The target is a bacterial alpha-ribazole phosphatase.

Target sequence: MKMTLVRHTSVDVPKGVCYGQSDVGLRATFAEEAERVRENLKGRKFDAVYTSPLSRCVKLASFCGYEDAVRDKRLMEMNFGEWEMQRWDEIKDPRLNEWFEDWFHVQATGGESSEQQQQRLQEFLNDIKASGKENVLLFTHGGIMIHALLLSGAATLDNVFSQQPDYAGILQIEL

Starting binder sequence: SEKEKLSAREPRLAKRLRRQVRENPTEDSDRDMSTYYEILHLMMIGEFDDAEELARFLEDNFV

Backbone model:
Amino acid sequence: MKMTLVRHTSVDVPKGVCYGQSDVGLRATFAEEAERVRENLKGRKFDAVYTSPLSRCVKLASFCGYEDAVRDKRLMEMNFGEWEMQRWDEIKDPRLNEWFEDWFHVQATGGESSEQQQQRLQEFLNDIKASGKENVLLFTHGGIMIHALLLSGAATLDNVFSQQPDYAGILQIEL
Amino acid sequence: SEKEKLSAREPRLAKRLRRQVRENPTEDSDRDMSTYYEILHLMMIGEFDDAEELARFLEDNFV
Repeated sequence: MKMTLVRHTSVDVPKGVCYGQSDVGLRATFAEEAERVRENLKGRKFDAVYTSPLSRCVKLASFCGYEDAVRDKRLMEMNFGEWEMQRWDEIKDPRLNEWFEDWFHVQATGGESSEQQQQRLQEFLNDIKASGKENVLLFTHGGIMIHALLLSGAATLDNVFSQQPDYAGILQIEL
Repeated sequence: SEKEKLSAREPRLAKRLRRQVRENPTEDSDRDMSTYYEILHLMMIGEFDDAEELARFLEDNFV
């Protein structure tokens, strides 16, 4: 199975503010960034197209001609719970230190852990494989792309961050 | 400092951040952990340019 993953365009969130599943806005460069994605996808054929339901992904999918992309919550960015839309220097949560020591396993307060995000992506991938789809397009987020690289074996912890595409970037992996 | 510069694209950034905190013990009142949490967050959501900028800021101001 081949997957083409597309990261959303630049977000308009103030520096120092936590976000994840909060439905944040996009920078004014959206059309310029989205056009580069649309050009890169031109001429490619997909058996199915999926998107995170967050507006930054849905808007990009629609811009690229995939308004009918199937929305799946398992493709959303990590949920940072009660920390979201707060400045990092203003969050007073004793779990932050525990999270810093073990970010993969420790849940954000009222949110999820990186491990839980990886697990929901694995469940999504299992369903797509069982459906017989062989060439899929996903509009998603940076956190999901990291886990997709790790789960597919296309990257390891030693090199995954050098392989992550920028905003509006496109990644192809095979499972 | 040039031998141990933090980089958001470095594959074990979180592990290096934790090591940096352990190897430079300070009183809690003297260490602002918010930048460390912010770098980790940005890395986990793929905001590598912003994470890299903060990692260089941290290197210049806390180490």

All structures and binding effects described here are model predictions, and experiments might show something different.

The first design changes alanine 8 to leucine in the binder's first helix, where the alanine makes no lasting contact with the target. The model expects binding to hold, and the starting binder remains the parent sequence. Leu8 makes no lasting contact either, which probably explains why the added bulk matters little.

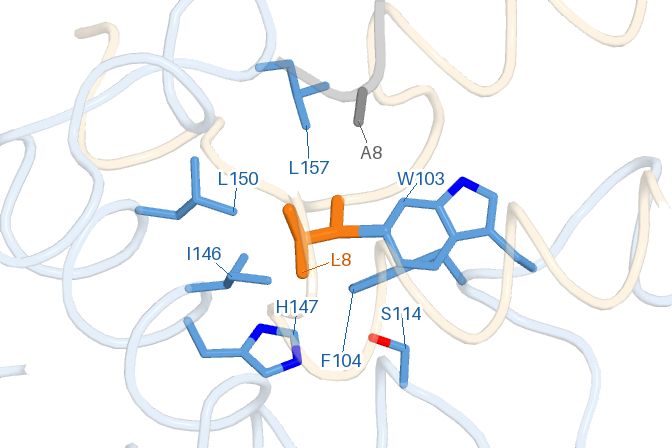
Alanine 8 to leucine, with the old side chain in gray, the new one in orange, and target residues including Trp103 and Leu157 in blue. In every panel, a dashed line is a polar contact in that particular model; the text counts only contacts that most of the models share.

In the binder's second helix, methionine 43 to phenylalanine replaces a side chain resting on target Phe161. Judged against the parent sequence, the edit confers greatly diminished predicted binding and is dropped. The model finds no reliable bound arrangement, perhaps because a rigid ring cannot fit where methionine bends.

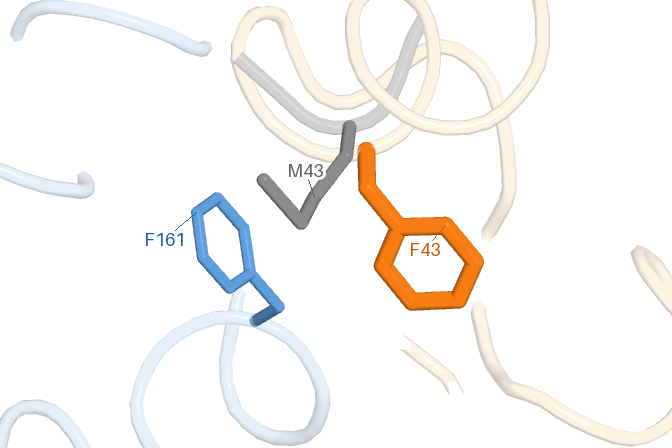
Methionine 43 to phenylalanine, shown with target Phe161.

The next design pairs tyrosine 36 to leucine with histidine 41 to tyrosine, both in the second helix. Tyr36 touches target Phe100, while His41 sits among target Cys18, Tyr19, Phe80 and Trp88 and hydrogen-bonds to the Tyr19 backbone. Per the model, the pair probably impairs recognition severely, so it is discarded. No dependable complex emerges. Tyrosine may be too large for the histidine's site, but this design cannot separate the two edits.

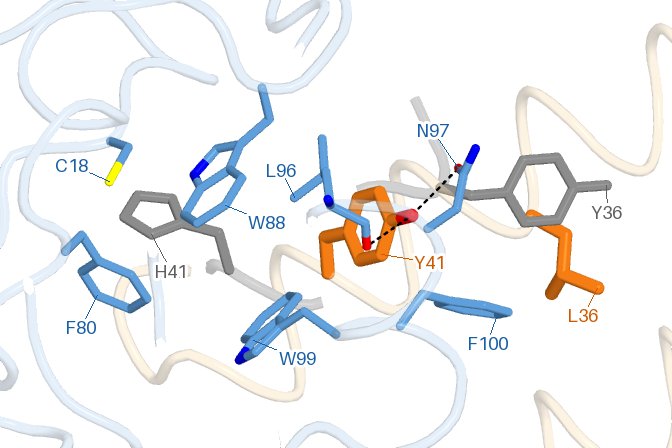
Tyrosine 36 to leucine and histidine 41 to tyrosine, with target Cys18, Phe80, Trp88 and Phe100.

Glutamate 10 to phenylalanine alters a first-helix residue with no persistent target contact. This design outperforms the parent sequence in predicted binding and replaces it. Phe10 has no steady partner in this structure, but binder Ser7 now meets target Phe161, binder Ala14 meets target Phe100, and binder Arg18 gains a salt bridge to target Glu101. Phe100 loses its contacts with binder Leu17 and Val21 and its backbone hydrogen bond with Arg18. The benefit may therefore be indirect, arising from a shift in how the helix sits.

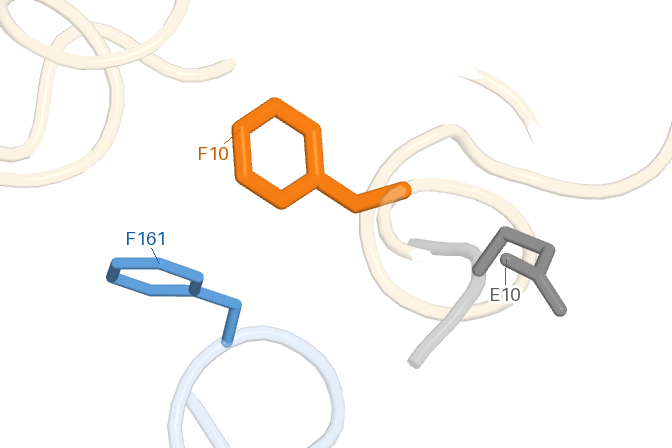
Glutamate 10 to phenylalanine, shown with target Phe161.

With Phe10 in place, serine 7 to glutamate is combined with tyrosine 36 to leucine. Ser7, in the first helix, touches target Phe161 and Ser162, and Tyr36 lies against target Phe100. The prediction is a probable improvement, and both edits enter the parent sequence. Glu7 reaches target Asn159 and hydrogen-bonds to the backbone of Val160, Phe161 and Ser162, as well as the Ser162 side chain. Binder Lys3 also engages target Ser162, Gln164 and Asp166, while Leu36 keeps the Phe100 contact. A carboxylate suits a run of backbone amides, which could explain the gain, though neither edit is tested alone. Since Leu36 is tolerated here, Tyr41 looks the likelier cause of the earlier loss.

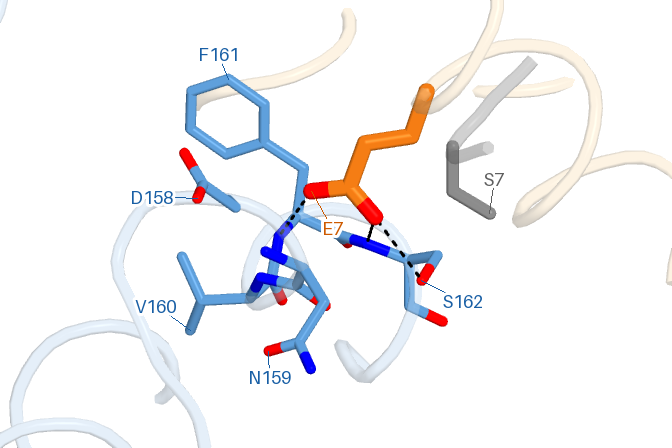
Serine 7 to glutamate, with target residues Asp158 through Ser162.

Alanine 14 to methionine comes with methionine 33 to glycine. Ala14, in the first helix, contacts target Phe100, and Met33, in the second, only grazes target Asn97. The model expects binding to fall sharply, and neither edit is kept. The binder cannot be placed with confidence. Methionine might crowd Phe100, or glycine might loosen the helix.

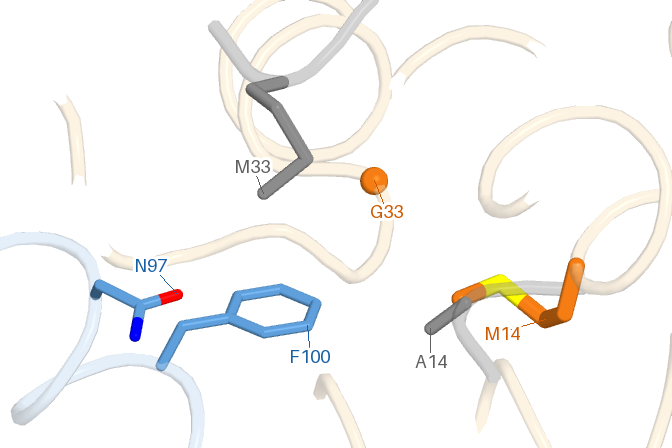
Alanine 14 to methionine and methionine 33 to glycine, with target Asn97 and Phe100.

Glutamate 4 to asparagine and arginine 18 to glutamine both lie in the first helix. Glu4 brushes target Ser162, while Arg18 hydrogen-bonds to target Asn97, leans on Phe100 and forms a salt bridge with Glu101. Judged against the parent sequence, the pair confers no appreciable change in predicted binding and is not adopted. Asn4 hydrogen-bonds to Ser162, and Gln18 stays on Phe100 and hydrogen-bonds to Glu101. These new bonds may offset those lost.

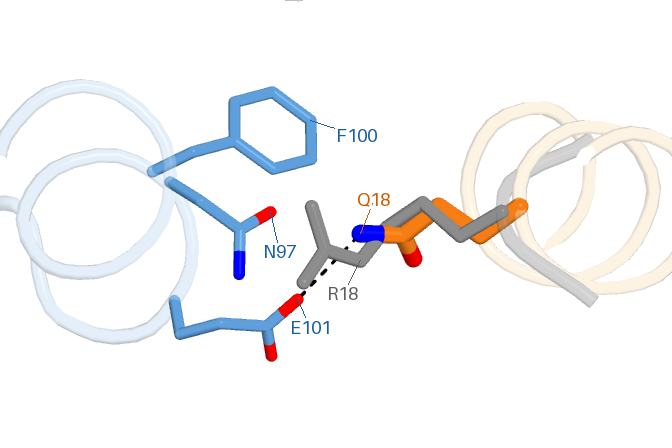
Arginine 18 to glutamine, with target Asn97, Phe100 and Glu101.

Another design joins methionine 43 to leucine with phenylalanine 62 to tyrosine. Met43 touches target Phe161 and hydrogen-bonds through its backbone to target Gln164, whereas Phe62, in the binder's tail, has no regular target partner. Per the model, the edits probably leave recognition intact, and the parent sequence stands. Leu43 preserves both interactions and Tyr62 adds none, suggesting that a similarly sized aliphatic side chain suffices at position 43.

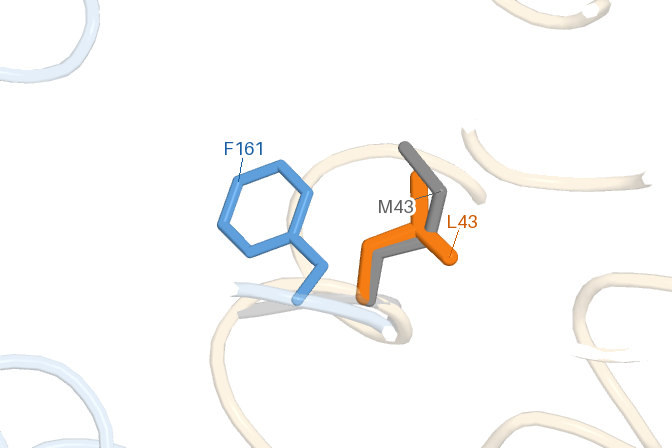
Methionine 43 to leucine, shown with target Phe161.

Methionine 43 to phenylalanine is now tried on the current parent sequence, where Met43 contacts target Phe161 and Gln164. The design is predicted to underperform by a wide margin and is set aside. Again there is no trustworthy complex. Given the tolerance for leucine, the ring's size or shape is the likely problem.

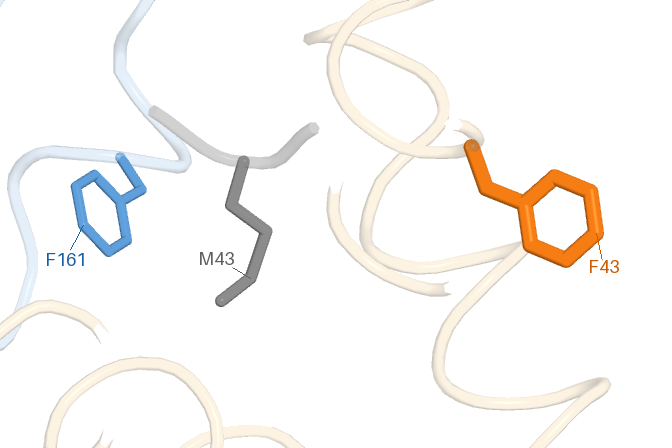
Methionine 43 to phenylalanine, overlaid on the parent sequence's structure beside target Phe161.

Leucine 36 to valine accompanies glutamate 38 to proline in the second helix. Leu36 contacts target Phe100, and Glu38 lies against target Trp88 while hydrogen-bonding to the Gly16 backbone. The computed verdict is a probable and large impairment, so the pair is rejected. The binding geometry is unresolved. Proline tends to break helices and valine suits them less than leucine, so either could contribute.

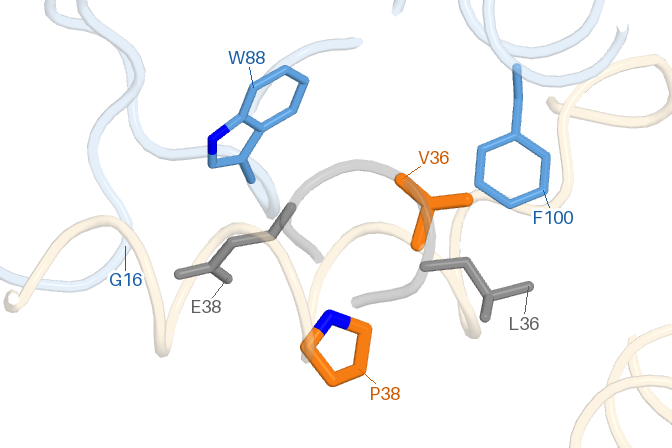
Leucine 36 to valine and glutamate 38 to proline, with target Gly16, Trp88 and Phe100.

Arginine 18 to tyrosine is paired with glutamate 38 to lysine. Arg18 engages target Asn97, Phe100 and Glu101, and Glu38 engages target Gly16 and Trp88. The model expects binding to fall, leaving the parent sequence unchanged. Tyr18 keeps only Glu101, with a hydrogen bond replacing the salt bridge. Lys38 touches Gly16 and Trp88 but lacks the backbone hydrogen bond. Losses at either position could account for the decline.

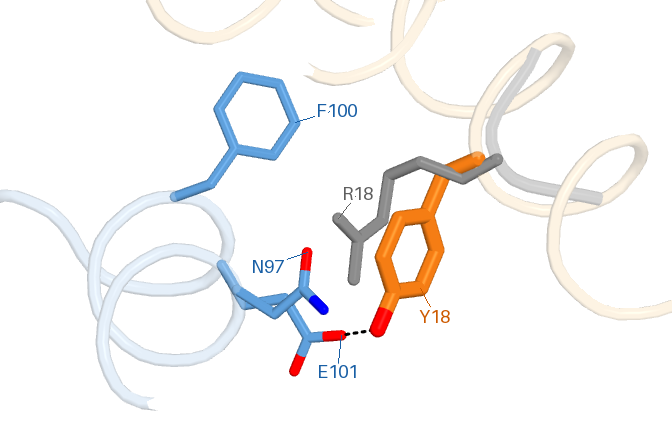
Arginine 18 to tyrosine, with target Asn97, Phe100 and Glu101.

Tyrosine 37 to isoleucine and methionine 44 to glutamine both alter the second helix. Tyr37 contacts target Trp88, Leu96, Asn97 and Phe100, and Met44 nestles among target Met78, Phe80, Trp99, Trp103 and Phe161. Judged against the parent sequence, the pair confers diminished predicted binding and is dropped. Ile37 loses Asn97, while Gln44 loses Met78, Phe80 and Trp103, though its backbone gains a hydrogen bond to target Gln164. A polar amide probably suits this hydrophobic pocket poorly, but removing the tyrosine ring may also matter.

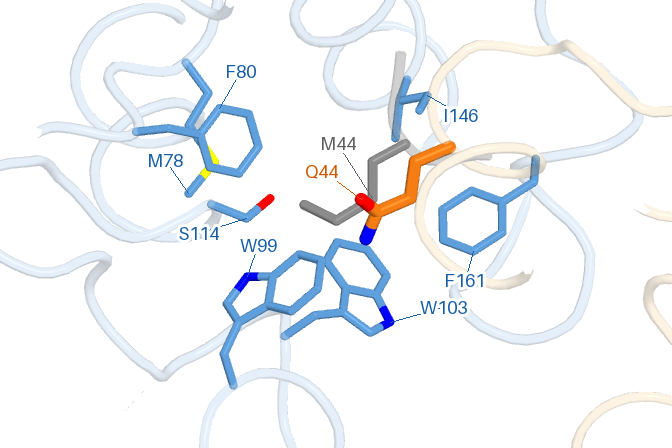
Methionine 44 to glutamine, with target Met78, Phe80, Trp99, Trp103 and Phe161.

Next come leucine 36 to isoleucine, at the contact with target Phe100, and glutamate 38 to methionine, at the contact with target Gly16 and Trp88. Per the model, they probably impair recognition greatly, and neither is retained. No convincing interface is available to inspect. Possible causes are the missing carboxylate and isoleucine's branching close to the backbone.

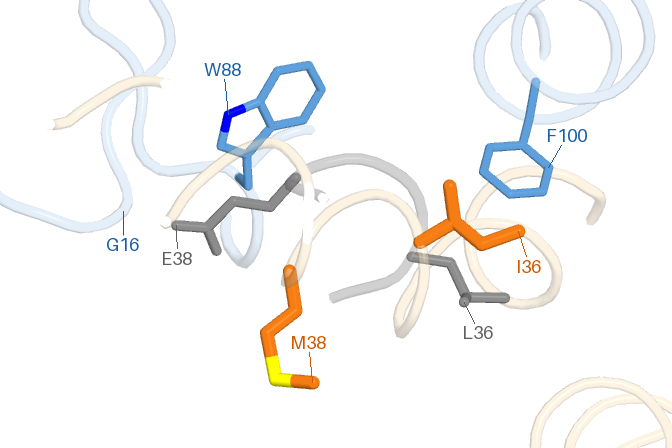
Leucine 36 to isoleucine and glutamate 38 to methionine, with target Gly16, Trp88 and Phe100.

A single edit, glutamate 38 to aspartate, changes that same contact with target Gly16 and Trp88. In predicted binding it falls far below the parent sequence and is discarded. The model cannot settle on a complex. Aspartate keeps the charge but is one carbon shorter, so reaching the Gly16 backbone may be what counts.

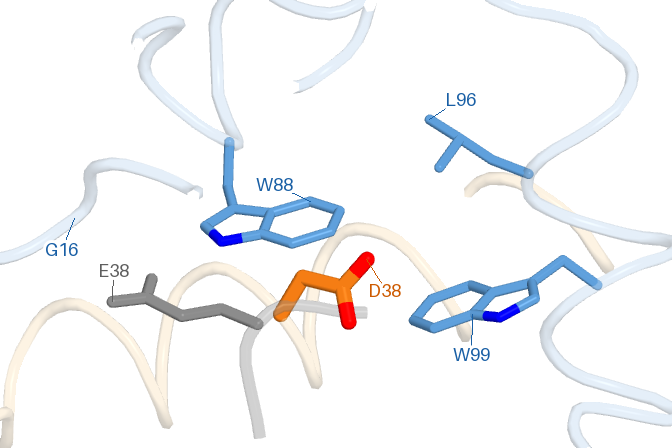
Glutamate 38 to aspartate, with target Gly16, Trp88, Leu96 and Trp99.

Histidine 41 to tryptophan replaces the ring that touches target Cys18, Phe80 and Trp88 and hydrogen-bonds to the Tyr19 backbone. The prediction is a probable, severe impairment, so histidine stays. New contacts cannot be assigned reliably, but the larger ring plausibly overfills the site.

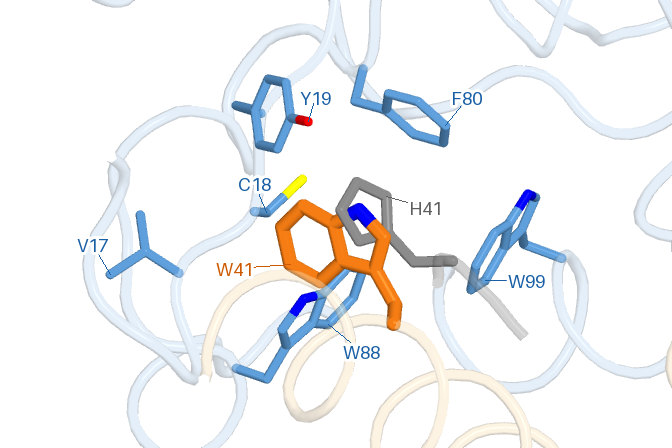
Histidine 41 to tryptophan, with target Cys18, Tyr19, Phe80 and Trp88.

Lysine 3 to glutamate is combined with histidine 41 to methionine. Lys3, in the first helix, touches target Ser162, hydrogen-bonds to the Gln164 backbone and forms a salt bridge with Asp166. His41 occupies its site beside target Tyr19. The model expects binding to fall steeply, and the pair is rejected. No credible bound structure results. Glu3 could repel Asp166, and methionine is unlikely to reproduce histidine's hydrogen bond, but their effects cannot be separated.

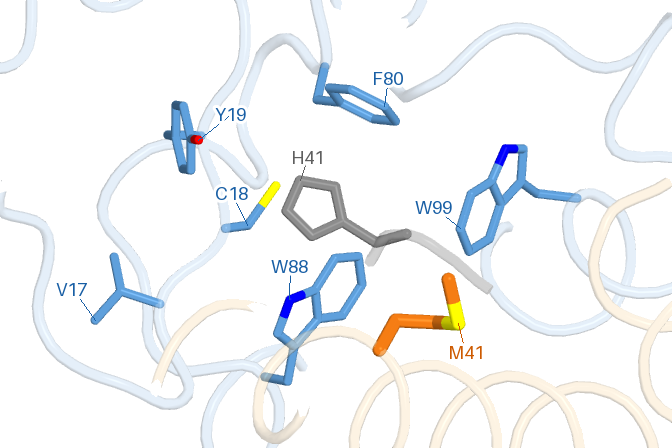
Histidine 41 to methionine, with target Cys18, Tyr19, Phe80 and Trp88.

The best design carries serine 7 to glutamate, glutamate 10 to phenylalanine and tyrosine 36 to leucine. It has a confidently modelled interface and is predicted to bind far better than the starting binder.

Final sequence: SEKEKLEARFPRLAKRLRRQVRENPTEDSDRDMSTLYEILHLMMIGEFDDAEELARFLEDNFV

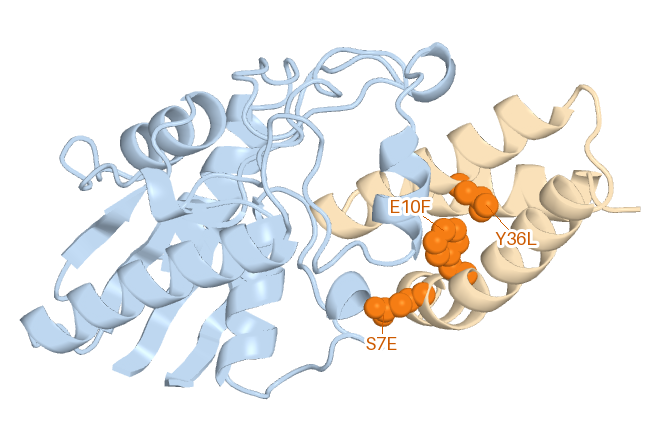
The final complex, with the target in pale blue, the binder in pale orange and the side chains that differ from the start as orange spheres.

For this target, the predictions favor a second helix that covers the aromatic surface with binder Leu36, Tyr37, Leu40, Met44 and Ile45, plus methionine or leucine at position 43 against target Phe161. They favor Glu38 and His41 on that helix, both hydrogen-bonded to the target backbone, and every design replacing either fares worse. On the first helix, they favor Glu7 against the backbone of target Val160 through Ser162, Lys3 near target Asp166, and arginine or possibly glutamine at position 18 beside target Glu101. Binder Phe10 and the small Ala14 both rest on target Phe100 in the final model. The clearest things to avoid are phenylalanine at binder position 43, a bulkier ring at 41 and a shorter acid at 38. Paired edits also caution against a polar residue at 44, a negative charge at 3, extra bulk at 14, and glycine or proline within the second helix.